Changing a minibinder against a Mesorhizobium DUF4376 protein

The target is a DUF4376 domain-containing protein from Mesorhizobium.

Target sequence: MMDASAIVAVSFQDGSVGRMQLFGGSADEEIQVQVDQNTETWAAIGLKAVSWHRCELTDFPVDHHDFRNAWTVADGKIVVDLEKAREVTRQRLRAERAPVLAEKDIDAFKAMEAGDTAALAVVSAEKQRLRDITQLPAIEAAKTIADLRAVKLGGQQSPATSTPQLSSRRKETPQCA

Starting binder: MEKIEVTEEIKEKVIEFLKKNGFNPKEPEIERFGDRIYVELPDGSTFIFNLVKDEISNVFFPY

The predicted pose of the binder on its target:
């Protein structure tokens, strides 16, 4: 029976929003004390709370946690800021391309050792496409989170039966630097 | 930065809280620094707990 005494959305200076559940009382003054307890923690990751408002768990976009860093408040509702979601997508693609570019560097070296200029040209074109991946028109054309989730690194992988394992460390994203 | 050993009592409180809030706390990474506890789950979910006298005062969900 440990229900929160209050649930609040905290708005930060960069327009982002976080969720807090509070157990130390529900008066405005008690909420403010508990919000203030996080000041140093937020400052360490570049965030400063500018306001808060009472809400319910259902006010948060529960199916869009991978775009949490794009959450914002508009007209009293927590919504996804699409431009911030584009930047989240660009950062995802940059992270995904890094191991693929490393693999292509190896392929280029092998083609050069073999004197295979046709193979080298293919690898070079693929590397250039990957370097330009964050410029895909689909990122700017996206109207929804689903559109942004659909933006893929592309078919750079070998036609083998499996894709490379994607094991990525999570970036800290309380701000989208 | 003073890392403090997380007692079994506090681990149980944190795990119980996460379960009641609809999370699946399998193999959580829990670190405590003073009255602040950082919890990371294998799916990347990250939580910040603030304690007052070893009781949960508030929880921030930065994801």
């Amino acid at each position: 029976m440990m229900d929160a005494s209050a649930i609040v959305a905290v708005s930060f200076q960069d327009g982002s929003v976080g969720r807090m559940q509070l157990f130390g009382g529900s008066a405005d003054e008690e909420i403010q004390v508990q919000v203030d307890q996080n000041t140093e923690t937020w400052a360490a990751i570049g965030l400063k709370a500018v306001s808060w408002h009472r809400c319910e768990l259902t006010d948060f976009p529960v199916d869009h946690h991978d775009f949490r860093n794009a959450w914002t408040v508009a007209d009293g509702k927590i919504v996804v800021d699409l431009e911030k979601a584009r930047e989240v997508t660009r950062q995802r693609l940059r992270a995904e391309r890094a191991p693929v570019l490393a693999e292509k560097d190896i392929d280029a070296f092998k083609a050069m050792e073999a004197g295979d200029t046709a193979a080298l040209a293919v690898v070079s074109a693929e590397k250039q496409r990957l370097r330009d991946i964050t410029q895909l028109p689909a990122i700017e054309a996206a109207k929804t989170i689903a559109d942004l989730r659909a933006v893929k690194l592309g078919g750079q992988q070998s036609p083998a039966t499996s894709t490379p394992q994607l094991s990525s460390r999570r970036k800290e994203t309380p701000q989208c630097a | 930065m003073e890392k403090i050993e997380v007692t079994e009592e506090i681990k149980e409180k944190v795990i119980e809280f996460l379960k009641k809030n609809g999370f699946n706390p399998k193999e959580p990474e829990i670190e405590r620094f003073g009255d602040r506890i950082y919890v990371e789950l294998p799916d990347g979910s990250t939580f910040i707990f603030n304690l007052v006298k070893d009781e949960i005062s508030n929880v921030f969900f930065p994801y």

All structures and binding effects here are computer predictions, not measurements.

The first candidate changes the binder by R36->H/N50->H/F61->M. R36 and N50 hydrogen-bond to target T41 and N38 respectively, while F61 lies against target R19 and Q21. Predicted binding is essentially unchanged, so the start remains the running best. H36 keeps its bond, H50 bonds to target Q37 instead, and M61 still pairs with the backbone of target R19. Position 61 apparently can do without a ring.

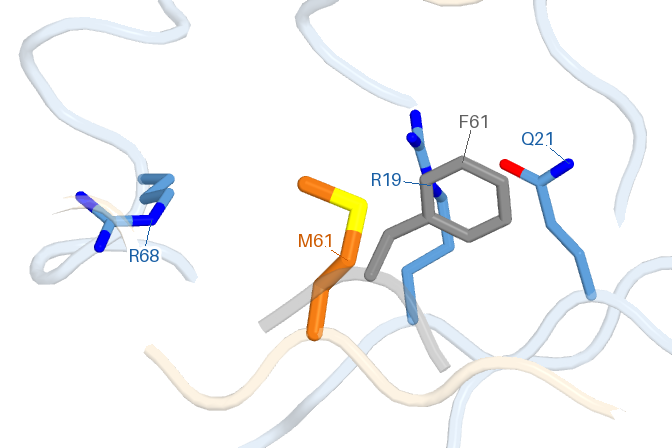
F61->M near target R19, Q21 and R68, with the old side chain gray, the new one orange and target residues blue. The close-ups each come from a single predicted structure, whose polar contacts are dashed; the text counts only contacts that most of the models share.

Next comes F23->G/N58->H/F60->N. Binder F23 grazes target R19, N58 bonds to target Q37 and N38, and F60 nestles among target F12, G18, M20 and W42. Predicted affinity falls, and the binder cannot be placed reliably. A polar asparagine probably suits that greasy pocket poorly, though the other changes may contribute.

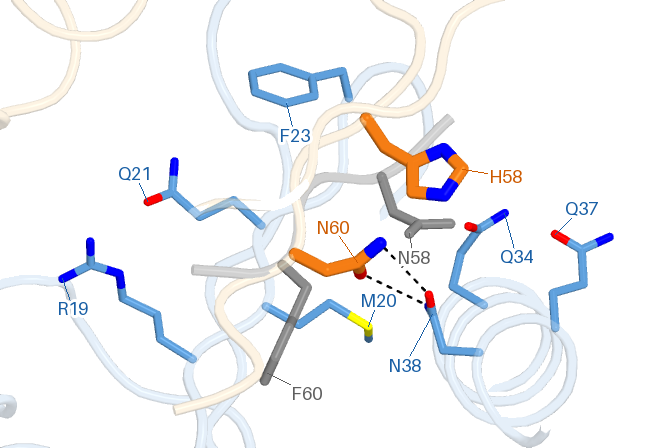
N58->H/F60->N near target M20, Q34, Q37 and N38.

In I56->L/S57->G/Y63->D, the old I56 rests on target F23, S57 pairs with that residue's backbone, and Y63 brushes target R68. This comes out far behind in the prediction, with no dependable bound structure. Flexible glycine may loosen the binder strand that pairs with the target.

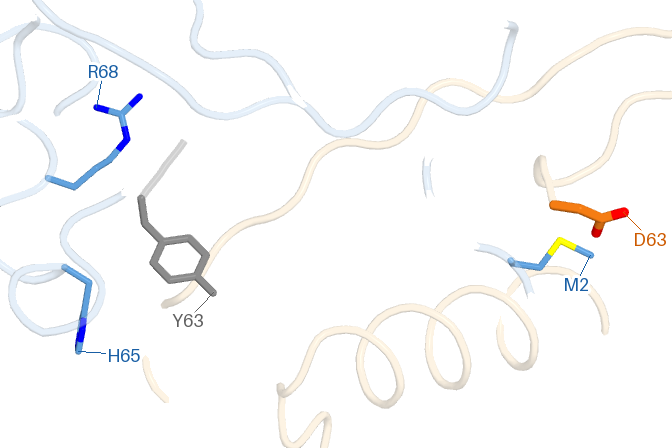
Y63->D laid onto the earlier design's pose, near target M2, H65 and R68.

R36->N/I56->W/P62->Y replaces residues that touch target T41, F23 and R68 respectively, the proline through its backbone. Predicted binding is reduced. The binder's placement is uncertain, so crowding by the two large rings is only a guess.

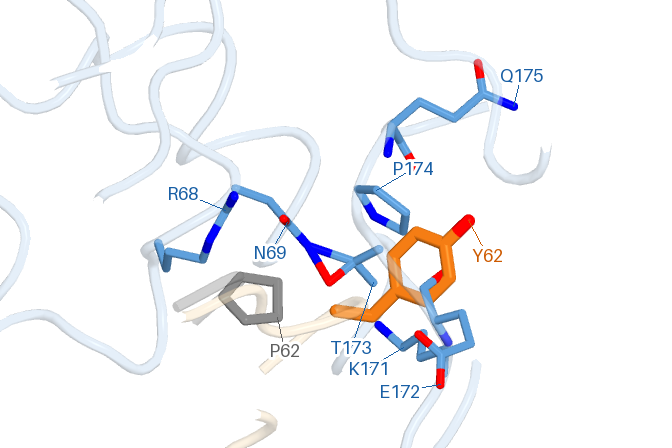
P62->Y laid onto the earlier design's pose, near target R68 and N69.

With N50->H/N58->Y/V59->G, both old asparagines bond to target N38, and V59 pairs with the backbone of target Q21. The modelled interface deteriorates and no clear binding mode emerges. Since H50 was tolerated earlier, bulk at 58 or flexibility at 59 is the likelier cause.

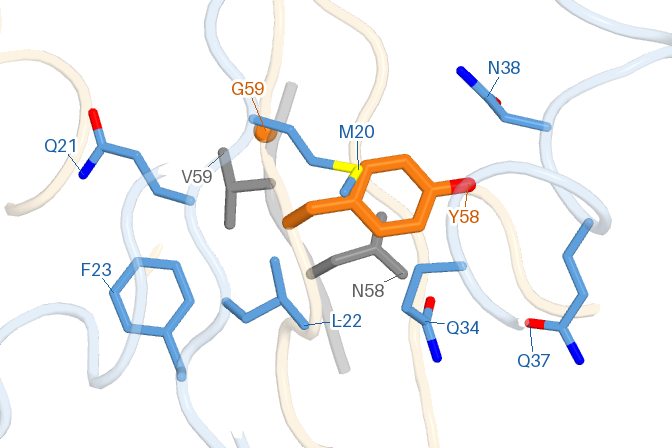
N58->Y/V59->G near target M20, Q21, L22 and N38.

Another candidate carries K20->E/N50->H/S57->R. K20 has no lasting target contact, N50 bonds to target N38, and S57 pairs with target F23. Predicted affinity rises sharply, making this the running best. R57 keeps the backbone pairing and lays its long side chain against target Q34, while H50 rests on target Q37. Binder N58 switches a hydrogen bond from target Q37 to Q34, and binder R36 gains one to target N38. A closer fit along this target helix may explain the gain, but no single change is isolated.

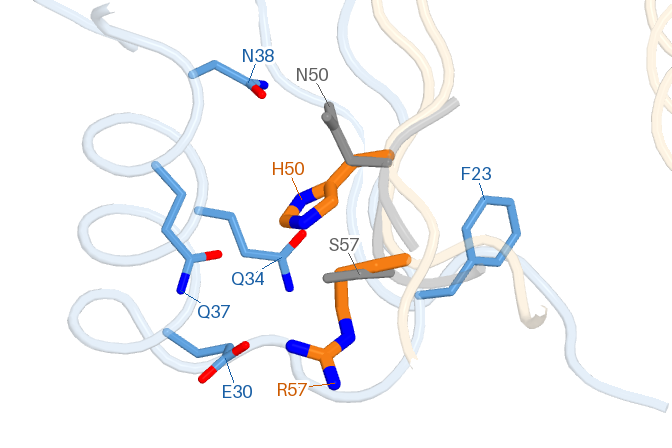
S57->R/N50->H near target F23, E30, Q34, Q37 and N38.

On that design, R36->D/S45->D/F60->L alters three sites: R36 bonds to target Q37, N38 and T41, S45 hardly reaches target R68, and F60 occupies the hydrophobic pocket. Predicted binding is improved, and all three changes carry forward. D45 forms a salt bridge with target R68, D36 retains the bond to target T41, and L60 still meets target F12, G18 and W42. Binder I48 also picks up target I45. Pairing opposite charges while keeping the pocket filled plausibly helps.

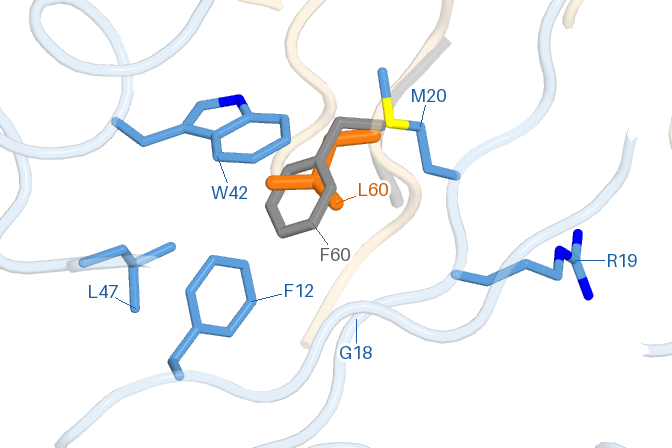
F60->L among target F12, G18, M20 and W42.

The following candidate is N21->T/D45->Q/I48->F. N21 skims target Q21, D45 holds the salt bridge, and I48 sits against target T41, W42 and I45. It comes out behind in the prediction. T21 makes no consistent contact, F48 keeps the same neighbours, and Q45 offers target R68 only a neutral hydrogen bond. Losing the charge pair is a likely cost.

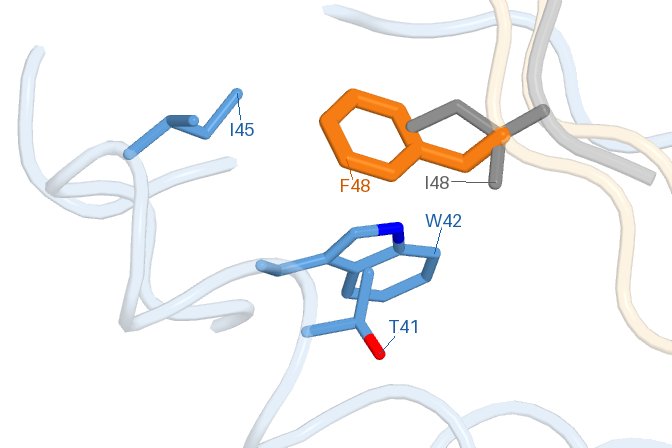
I48->F beside target T41, W42 and I45.

In E20->V/L60->F/Y63->F, the outgoing E20 touches target M1, L60 fills the pocket, and Y63 leans on target I45 and L47. Predicted affinity falls steeply. V20 and F60 keep the earlier partners, but F63 loses target L47 while gaining a backbone bond to target R68, and binder I48 loses target I45. These modest shifts do not explain so large a drop.

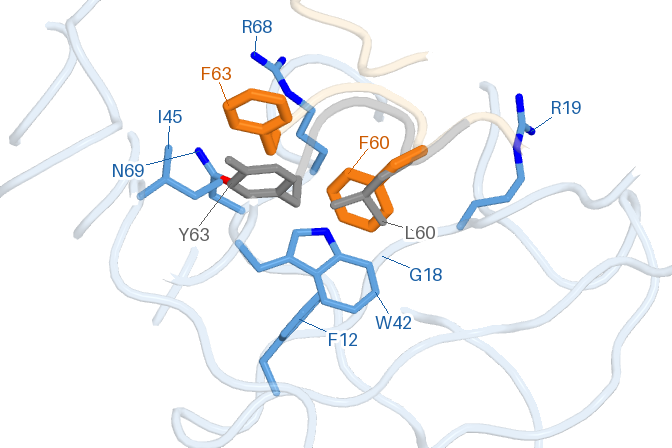
L60->F/Y63->F near target F12, W42, I45 and R68.

I48->V/R57->T/Y63->R changes I48 and R57, which lie along the target helix spanning Q34 to I45, and Y63, beside target I45 and L47. The prediction is about level, and the running best stays. V48 scarcely reaches the helix and T57 loses target Q34, whereas R63 makes a salt bridge with target D14 and hydrogen bonds to target R68 and N69. Gains at the tail may offset the thinner packing.

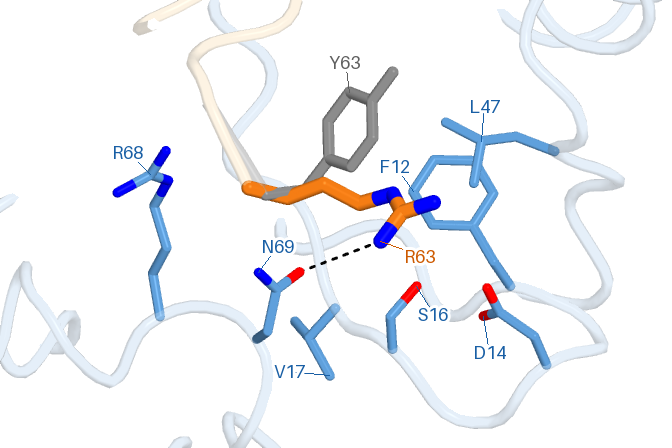
Y63->R near target D14, L47, R68 and N69.

Next is G44->D/R57->P/V59->H. G44 has no regular target partner, while R57 and V59 pair with the backbone of target F23 and Q21. The modelled interface deteriorates badly, leaving no trustworthy placement. Proline lacks the amide hydrogen used in strand pairing, which makes it a natural suspect.

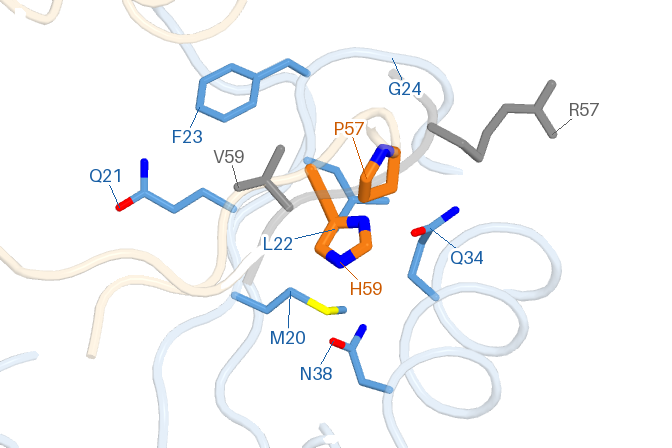
V59->H/R57->P near target Q21, L22, F23 and Q34.

The candidate E8->P/F61->K/Y63->R replaces E8, which has no stable target contact, F61, against target R19 and Q21, and Y63, against target I45 and L47. It comes out ahead in the prediction and becomes the running best. P8 stays out of contact, and K61 preserves the pairing with target R19 despite the like charge of target R68 nearby. R63 bonds through its backbone to target R68 and rests on target N69, while binder F17 and N21 engage target Q21. These added contacts may outweigh the repulsion, though the credit cannot be divided.

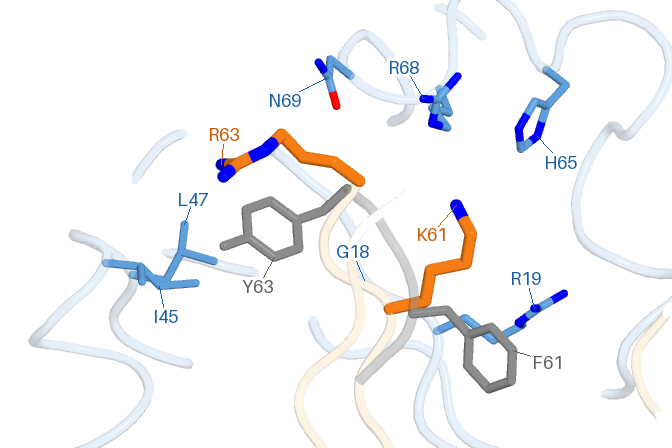
Y63->R/F61->K near target R19, H65, R68 and N69.

From there comes D45->A/I48->V/K61->Y. D45 bonds to target H65 and R68, I48 touches target T41 and I45, and K61 lies along target R19. Predicted binding is greatly reduced. Y61 keeps its hold on target R19, but the shorter A45 and V48 hardly reach their partners. As with glutamine at 45, the missing negative charge probably matters.

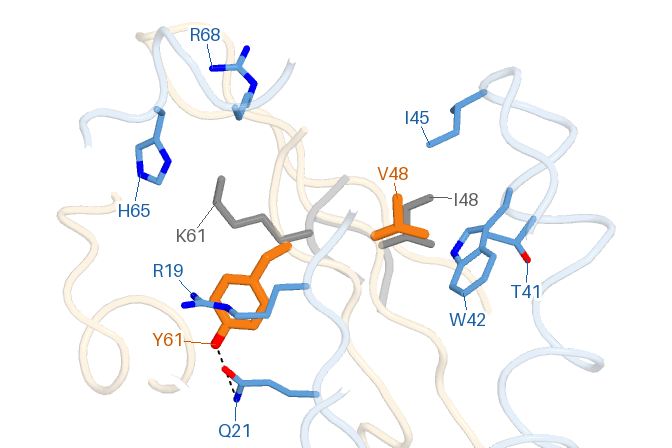
K61->Y/I48->V near target R19, T41, W42, I45 and R68.

In N21->K/N58->R/R63->T, the old N21 bonds to target Q21, N58 contacts target M20, L22, Q34 and N38, and R63 meets target R68 and N69. Predicted affinity falls a long way, and the bound arrangement is unresolved. Arginine may be too large for position 58, between the target's strand and helix.

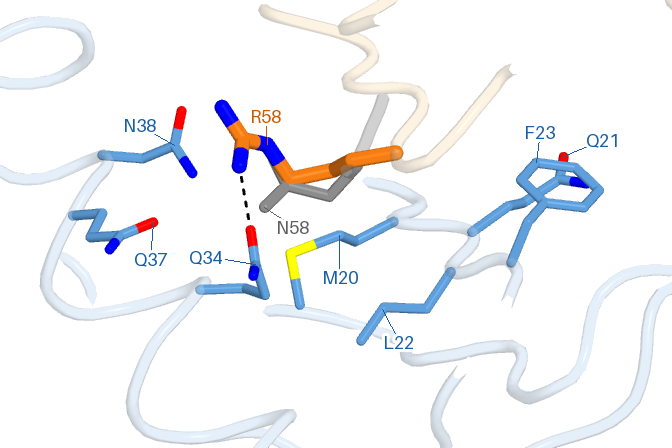
N58->R near target M20, L22, Q34 and N38.

K26->D/R57->K/N58->H changes K26, a loop residue with no persistent target contact, and two strand residues that both touch target Q34. The candidate lands far behind in the prediction, without a credible docked structure. Lysine preserves the charge at 57, so suspicion leans toward position 58, where every replacement so far accompanies an uncertain placement.

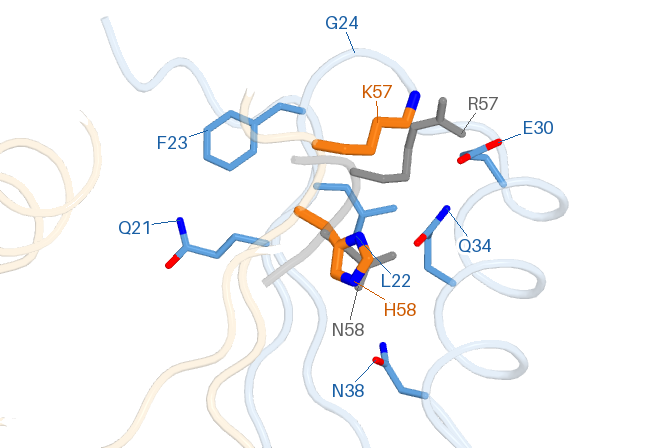
N58->H/R57->K near target L22, F23, Q34 and N38.

P8->E/R57->P/K61->F restores two starting residues and alters R57. P8 has no firm contact, while R57 and K61 pair with target F23 and R19. Predicted binding is strongly reduced, and the binder finds no convincing position. E8 and F61 both appear in well-placed earlier designs, which again points to proline disrupting the strand.

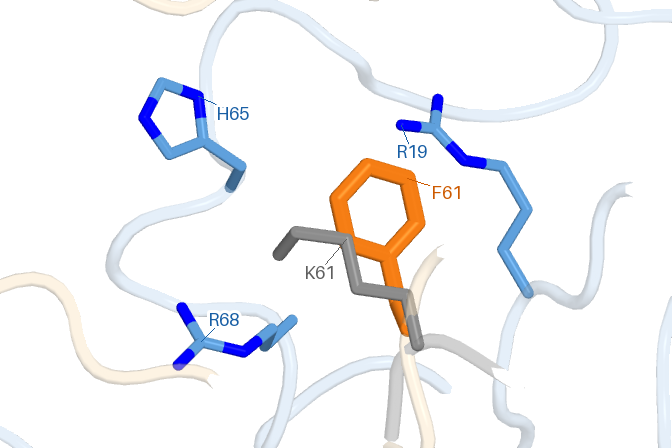
K61->F near target R19, H65 and R68.

With F17->N/R57->A/K61->R, the outgoing F17 covers target Q21 and F23, R57 touches target F23 and Q34, and K61 sits by target R19 and R68. The modelled interface deteriorates markedly. Backbone pairing survives, but N17 only grazes target F23, A57 loses target Q34, and R61 presses its positive charge against target R19 and R68. Lost packing and added repulsion could both contribute.

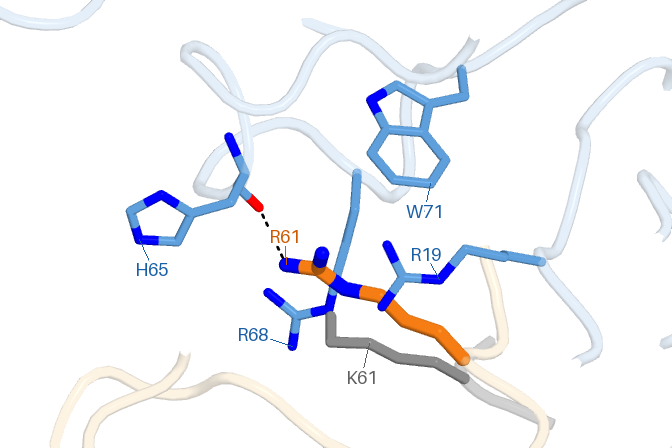
K61->R near target R19, H65, R68 and W71.

The best design overall combines E8->P/K20->E/R36->D/S45->D/N50->H/S57->R/F60->L/F61->K/Y63->R. It comes out far ahead of the start in the prediction, with a confidently modelled interface.

Final binder: MEKIEVTPEIKEKVIEFLKENGFNPKEPEIERFGDDIYVELPDGDTFIFHLVKDEIRNVLKPR

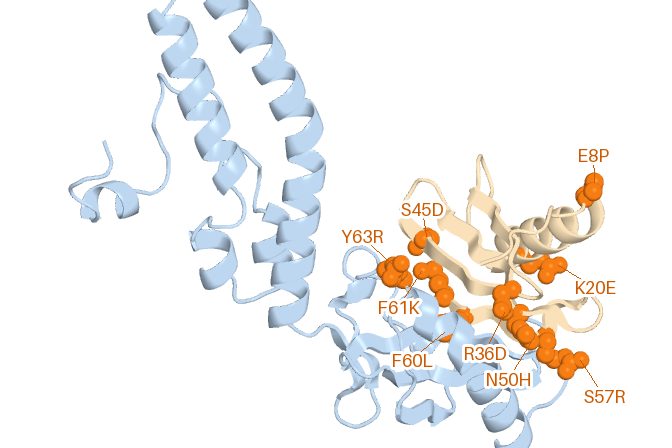
The whole final complex, with the target pale blue, the binder pale orange and side chains that differ from the start as orange spheres.

Against this target, the predictions favor a binder strand whose positions 57, 59 and 61 pair with the backbone of target F23, Q21 and R19. Along it, they favor arginine at 57 reaching target Q34, a compact asparagine at 58 bonding to target Q34 and N38, and a hydrophobic residue at 60, leucine in the best design, for the pocket around target F12 and W42. Supporting the strand are aspartate at 45 opposite target R68, isoleucine at 48 against target T41 and I45, a hydrogen-bonding residue at 36 for target T41, and hydrophobic F17 and I56 on target F23. Lysine at 61 and arginine at 63 fit as a combination.

Because the changes come in groups, these single-position preferences are inferences. The predictions argue against proline or glycine in the pairing strand, larger residues at 58, polar residues at 17 or 60, and giving up the negative charge at 45.